Mutating a minibinder against a Brevibacterium bacteriocin

The target is a bacteriocin from Brevibacterium: MASDTSSSNVSASSEQATSGEAIVQDEATGEGFTTQAKKSPGGGTWNFGSEKVTTKAGKQKKCYSHYFHCTKRHSGTAIIGSVNVTKTASKGKWANANAYGKRSQTCKTKWSANA

The starting minibinder is: SIETAAELLARAAGVPISAARRYLRATNRQQQQQQQQDDGDGDDDDLDEIVERLVRKMERLEKTDPAAYREAMAAIQRFFQEEDA

Predicted structure:
Amino acid sequence: MASDTSSSNVSASSEQATSGEAIVQDEATGEGFTTQAKKSPGGGTWNFGSEKVTTKAGKQKKCYSHYFHCTKRHSGTAIIGSVNVTKTASKGKWANANAYGKRSQTCKTKWSANA
Amino acid sequence: SIETAAELLARAAGVPISAARRYLRATNRQQQQQQQQDDGDGDDDDLDEIVERLVRKMERLEKTDPAAYREAMAAIQRFFQEEDA
Repeated sequence: MASDTSSSNVSASSEQATSGEAIVQDEATGEGFTTQAKKSPGGGTWNFGSEKVTTKAGKQKKCYSHYFHCTKRHSGTAIIGSVNVTKTASKGKWANANAYGKRSQTCKTKWSANA
Repeated sequence: SIETAAELLARAAGVPISAARRYLRATNRQQQQQQQQDDGDGDDDDLDEIVERLVRKMERLEKTDPAAYREAMAAIQRFFQEEDA
């Protein structure tokens, strides 16, 4: 009985968690990769992921963490390479963190309902 | 659609549908502006007032009628997580 389904990066053990994180796994989808996830951790709404983009700096990976909480001050964090972006928002508004880096770098995202 | 979400939110939270629609529209606009800019000071006083009124109602609802609060939250979450609404 060998099971490696526990390799998922979601390890929230309590529904009362006030913060959390996820490493965005890259999936090859034809010409580009896009990994998007939508969850409701901490009583809020969390849209996070990565996607290939082309900016003024060239070919990059957009790492994003967008978190919304109606009744608590909150934050989203996007980390890629040395770029670490945290956005904090008041109750009822979006906190949208976007970070850009190399496509070879790993995108890590965080949310917090206790900003 | 915004109309469907506004109806659900208004019914669950006990607010006029016009207030619900205004909130959803304002927060959707705020989200779009943050994606386009550095997220600096794109907000204005109208957004803050609209948000504060609804948040106060939601905070009260969370304490007094948790089931209605959850329905209101679901309407908001559904609006923001639907791709073609």

Every structure and binding effect described here comes from computational prediction of the complex, and none is measured.

The first variant makes Val55Pro and Glu62Asp in helix 3 of the binder, where Val55 rests against target Lys91 and Glu62 grazes target Thr71. Checked in silico, the pair looks like a large downgrade. No reliable bound arrangement emerges. Proline may disrupt the helix, though its effect cannot be separated from that of Glu62Asp. The starting sequence remains the working design, on which new variants are built.

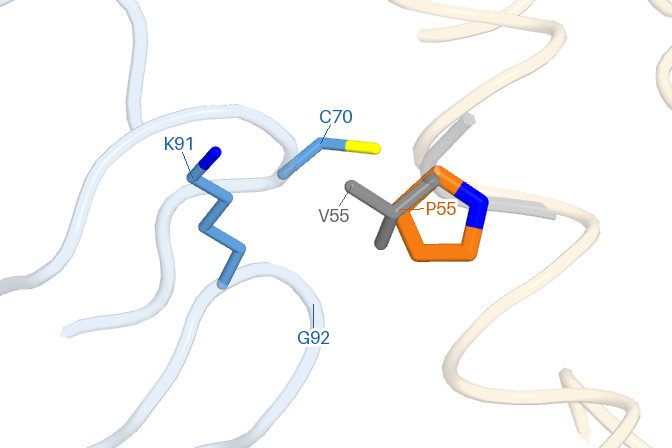
Val55Pro overlaid on the earlier pose, with the old side chain gray, the new one orange, and target Cys70, Lys91 and Gly92 blue. Only one of the repeated predictions is pictured each time, with dashes for its possible hydrogen bonds; the text goes by what most predictions agree on, which may be fewer bonds.

Asp48Met and Gln77Asn replace a salt bridge partner of target Lys93 and a helix 4 residue that hydrogen bonds to the backbone of target Gly44. Predicted binding goes down. Met48 only brushes Lys93, while Asn77 lies against Gly44 and hydrogen bonds to the target's Gly43 backbone and Thr45. The lost charge pair is the likelier cost, and the variant is dropped.

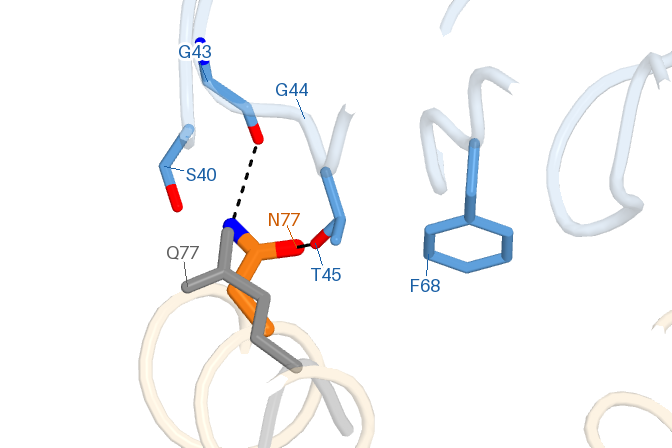
Gln77Asn among target Ser40, Gly43, Gly44, Thr45 and Phe68.

Gln30Tyr comes with Asp48Glu. In helix 2, Gln30 lies against target Trp94 and hydrogen bonds to its backbone, while Asp48 pairs with target Lys93. The modelled interface is far less stable, so neither is kept. With no trustworthy pose, the cause is uncertain: tyrosine may be too bulky, or the longer acid may misplace its charge.

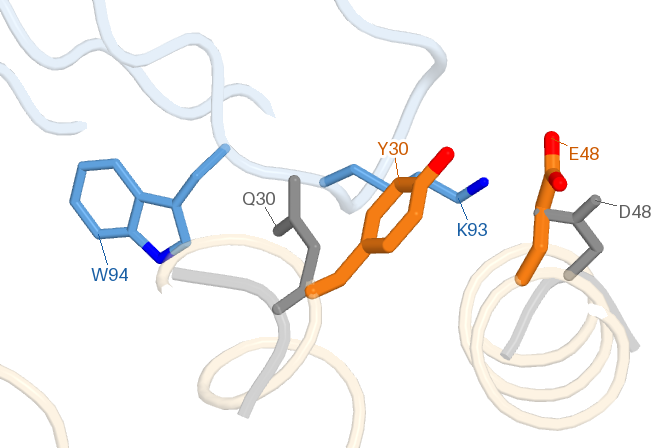
Gln30Tyr and Asp48Glu overlaid on the earlier pose beside target Lys93 and Trp94.

Glu83Gln neutralizes a residue in the binder's terminal loop that forms a salt bridge with target Lys38. For binding, it is predicted to be harmful. Gln83 finds no lasting contact, and binder Gln81 stops packing against Lys38, suggesting that the charge helps hold this end in place. Glu83 stays.

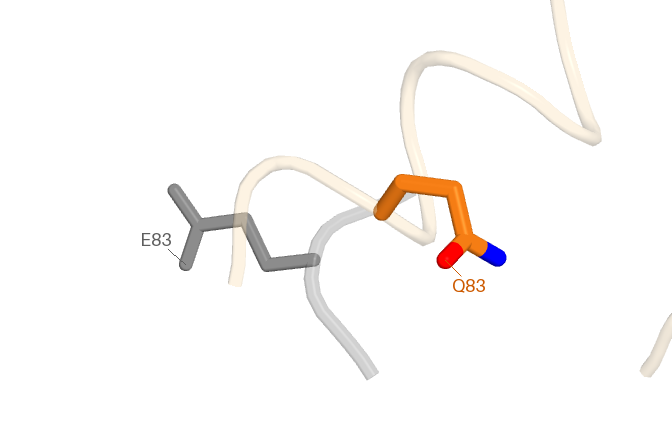
Glu83Gln, with the old binder overlaid on the new pose and no target residue near enough to draw.

Ile76Tyr and Gln77Asp alter helix 4 neighbors that contact target Phe68 and the Gly44 backbone, respectively. The binder is expected to hold on much more loosely than the working design does. Its placement becomes uncertain, perhaps because tyrosine crowds Phe68 or because aspartate cannot donate a side-chain hydrogen bond as an amide can. Both are discarded.

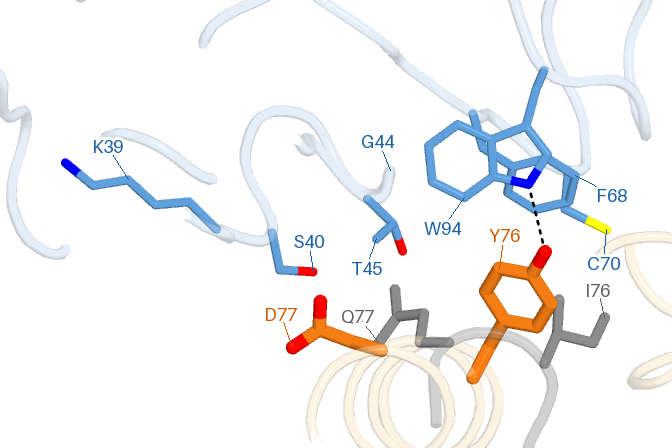
Ile76Tyr and Gln77Asp with target residues including Gly44, Thr45, Phe68 and Trp94.

Phe80Ile changes the helix 4 ring that sits against target Trp94. In this mutant, computed binding is greatly diminished, and no convincing complex forms. Since the mutation comes alone, it points to Phe80 itself, whose broad face probably covers tryptophan in a way a branched side chain cannot. Phe80 is retained.

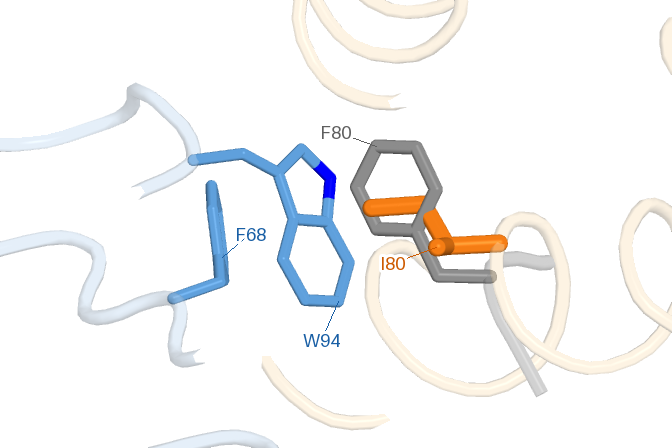
Phe80Ile overlaid on the earlier pose near target Phe68 and Trp94.

Glu59Leu replaces a helix 3 residue that touches target Thr71 and Lys91 and forms a salt bridge with the latter. In silico, it looks like a downgrade and is set aside. Leu59 keeps the Thr71 contact but loses Lys91, so the charge pair appears useful, at least in this sequence.

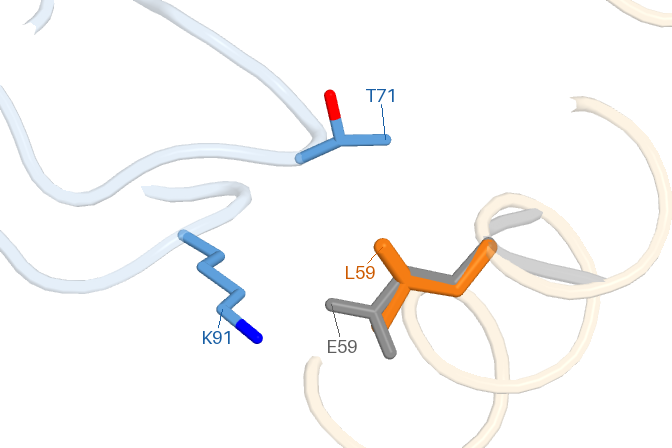
Glu59Leu beside target Thr71 and Lys91.

Next come Tyr23Leu and Met58Tyr. Tyr23, in helix 2, hydrogen bonds to the backbone of target Gly92, and Met58, in helix 3, leans on target Cys70. Predicted binding falls sharply, leaving no dependable pose. Leucine lacks the hydroxyl for that bond, and a rigid ring may fit poorly where flexible methionine sat. Either could be responsible, and neither is adopted.

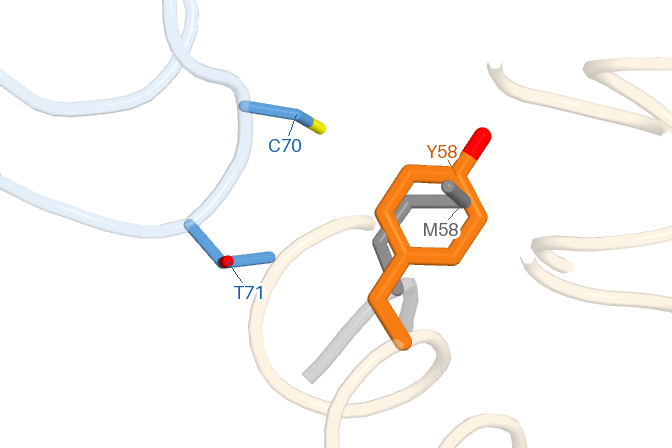
Met58Tyr overlaid on the earlier pose near target Cys70 and Thr71.

Asp48Glu and Phe80Leu change the binder's contacts with target Lys93 and Trp94. The interface is predicted to be much less stable, and the binder cannot be placed with confidence. The result with isoleucine makes loss of the Phe80 ring a likely cause, although Asp48Glu may contribute too. The working design is unchanged.

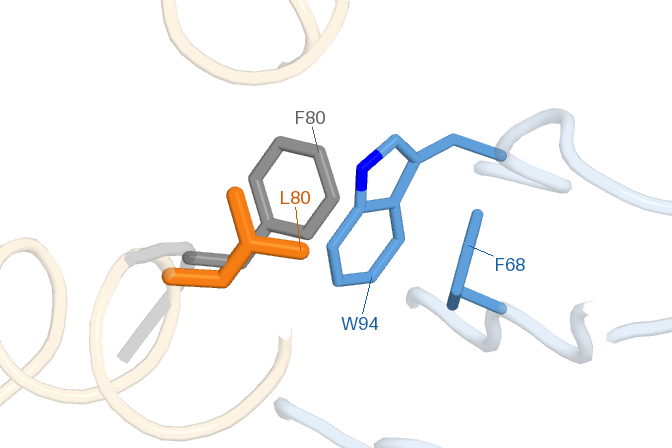
Phe80Leu overlaid on the earlier pose beside target Phe68 and Trp94.

Met58Trp and Ile76Phe enlarge the side chains resting on target Cys70 and Phe68. Together they are computed to be very harmful to binding and are rejected. There is no reliable pose to inspect, but the result echoes the variants with tyrosine at these positions, suggesting limited room for rings.

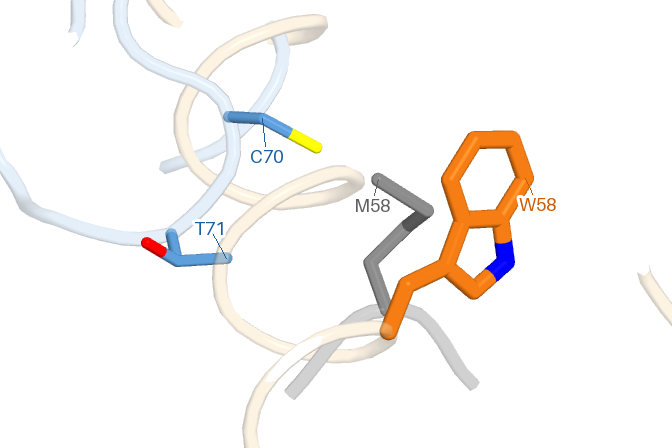
Met58Trp overlaid on the earlier pose beside target Cys70 and Thr71.

Gln31His is paired with Gln77Asn. Gln31, in helix 2, touches target Trp94, and Gln77 bonds to the target's Gly44 backbone. After these mutations, the binder is predicted to grip more tightly than the working design. His31 keeps the Trp94 contact and adds a hydrogen bond to target His66 and a backbone hydrogen bond with target Asn96. Asn77 again engages target Gly43, Gly44 and Thr45. The richer polar contacts plausibly explain the gain, though neither mutation can take sole credit. Both enter the working design.

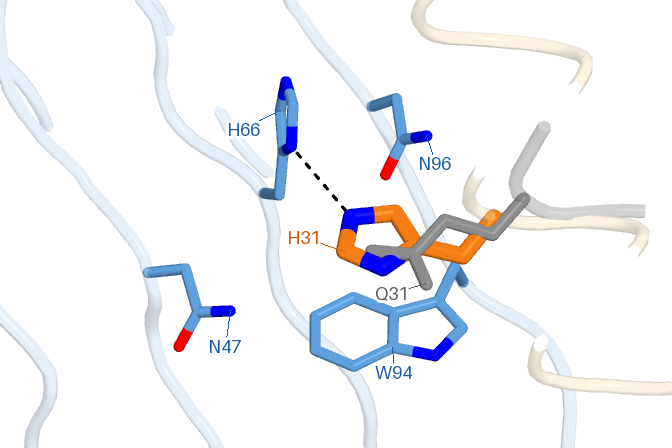
Gln31His among target Asn47, His66, Trp94 and Asn96.

Met73Asn puts a small amide in helix 4 where methionine lies against target Cys70. The mutant shows enhanced binding in the prediction and is carried forward. Asn73 trades that packing for a hydrogen bond to the backbone of target Gly43. Glycine leaves its backbone accessible, which probably suits a short polar partner.

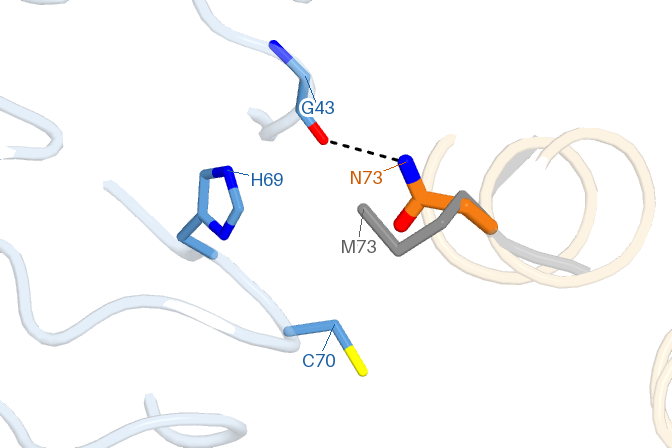
Met73Asn near target Gly43, His69 and Cys70.

Glu59Leu now returns with Ala85Val. Glu59 still contacts target Thr71 and Lys91, while the binder's terminal Ala85 has no regular partner. Checked computationally, this looks like a wash, and neither is kept. Leu59 again loses Lys91, and Val85 just reaches target Gln36. The contacts do not explain why the loss is tolerated here; the salt bridge's value may depend on the rest of the sequence.

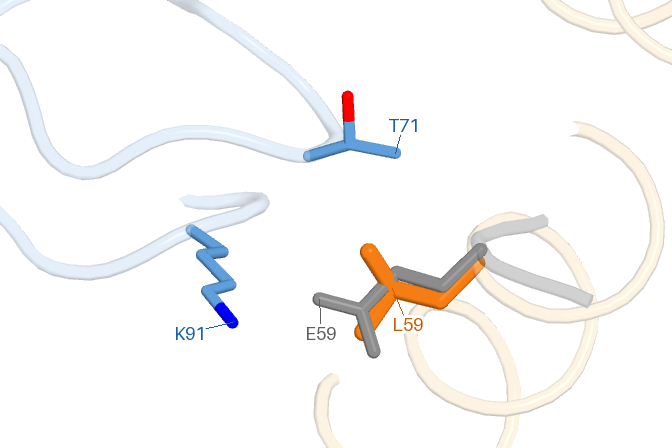
Glu59Leu with target Thr71 and Lys91.

Asp48Phe swaps the helix 3 acid that pairs with target Lys93 for an aromatic ring. Modelled binding drops steeply. Phe48 makes no persistent contact, and binder Gln34 loses its packing against target Asn96. This single mutation supports the inference that Lys93 is best met by a charged partner here, so Asp48 remains.

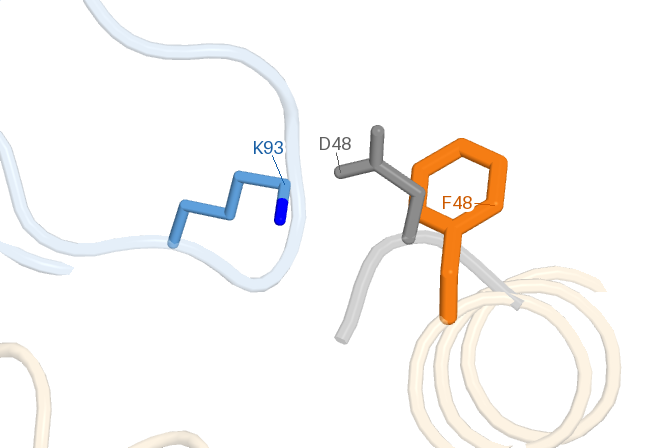
Asp48Phe beside target Lys93.

Gln81Ile and Ala85Gln alter helix 4 and the binder's tail. In the working design, Gln81 hydrogen bonds to target Ser40, and Ala85 has no stable contact. The resulting interface is plausibly more stable, by prediction, and both are adopted. Ile81 packs against target Lys38 and makes a backbone hydrogen bond to it, Gln85 stays free, and binder Glu62 gains a hydrogen bond to target Thr71. Isoleucine may suit the hydrocarbon stem of lysine, but it is not tested alone.

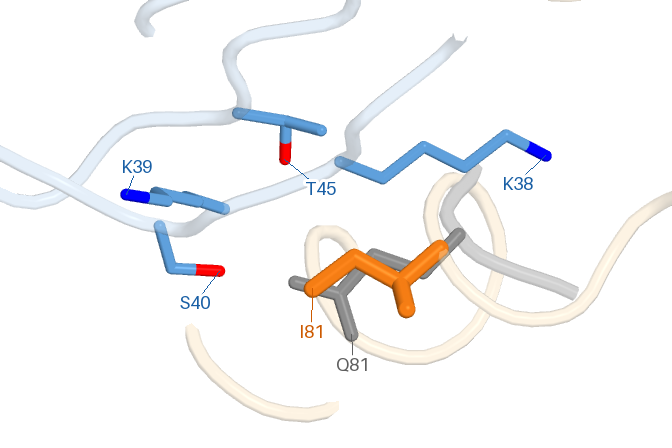
Gln81Ile among target Lys38, Lys39, Ser40 and Thr45.

Glu62Gln removes the charge from the helix 3 residue now bonded to target Thr71. For predicted binding, it is inconsequential. Gln62 only skims Thr71, so that hydrogen bond seems to add little. The working design keeps Glu62.

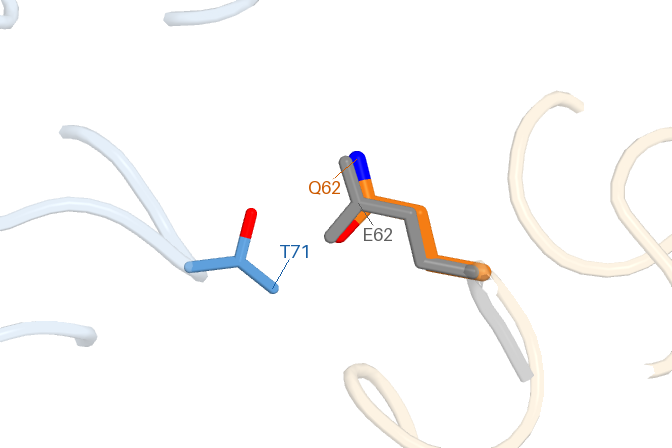
Glu62Gln beside target Thr71.

Asp84Pro changes a tail residue with no consistent target contact. The binder is expected to hold on about as tightly as before. Pro84 also has no steady partner, which probably explains the tolerance, and it is not carried forward.

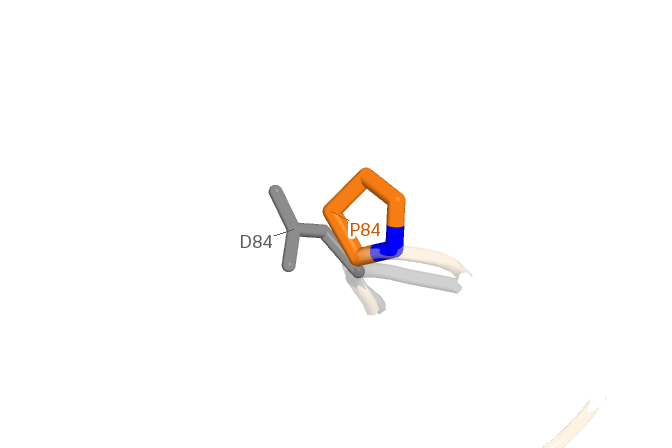
Asp84Pro, with no target residue close enough to draw.

The best design overall carries Gln31His, Met73Asn, Gln77Asn, Gln81Ile and Ala85Gln. It has a confidently modelled interface and is predicted to bind far better than the start.

Its sequence is: SIETAAELLARAAGVPISAARRYLRATNRQHQQQQQQDDGDGDDDDLDEIVERLVRKMERLEKTDPAAYREANAAINRFFIEEDQ

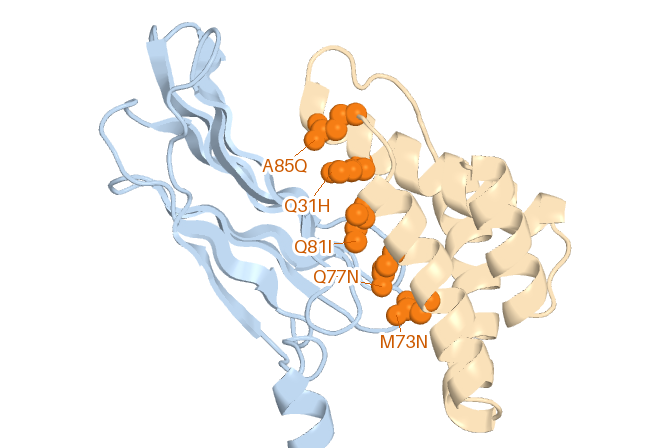
The final complex, with the target pale blue, the binder pale orange, and side chains that differ from the start as orange spheres.

Against this target, the predictions favor an aromatic ring at binder position 80, where phenylalanine meets target Thr45, Phe68 and Trp94. Nearby, the best design keeps nonaromatic Ile76 and Met58 against target Phe68 and Cys70. Hydrogen bonds surround this packing: binder Tyr23 and Gln30 reach the backbone of target Gly92 and Trp94, binder His31 reaches target His66 and Asn96, and the short amides Asn73 and Asn77 address the target's Gly43 loop. Among these binder positions, only 73 and 80 are tested singly.

The predictions also favor acids facing the target's lysines, most strongly Asp48 opposite Lys93, then Glu83 near Lys38, and less consistently Glu59 opposite Lys91. Hydrophobic Leu47, Val51, Val55 and Ile81 of the binder pack along those same lysines, while positions 62 and 84 tolerate the changes tried. The clearest things to avoid are an aliphatic replacement for Phe80 and a hydrophobic one for Asp48. On the weaker evidence of paired mutations, the predictions also disfavor rings at 30, 58 and 76, leucine at 23, glutamate at 48, aspartate at 77, and proline at 55 within helix 3.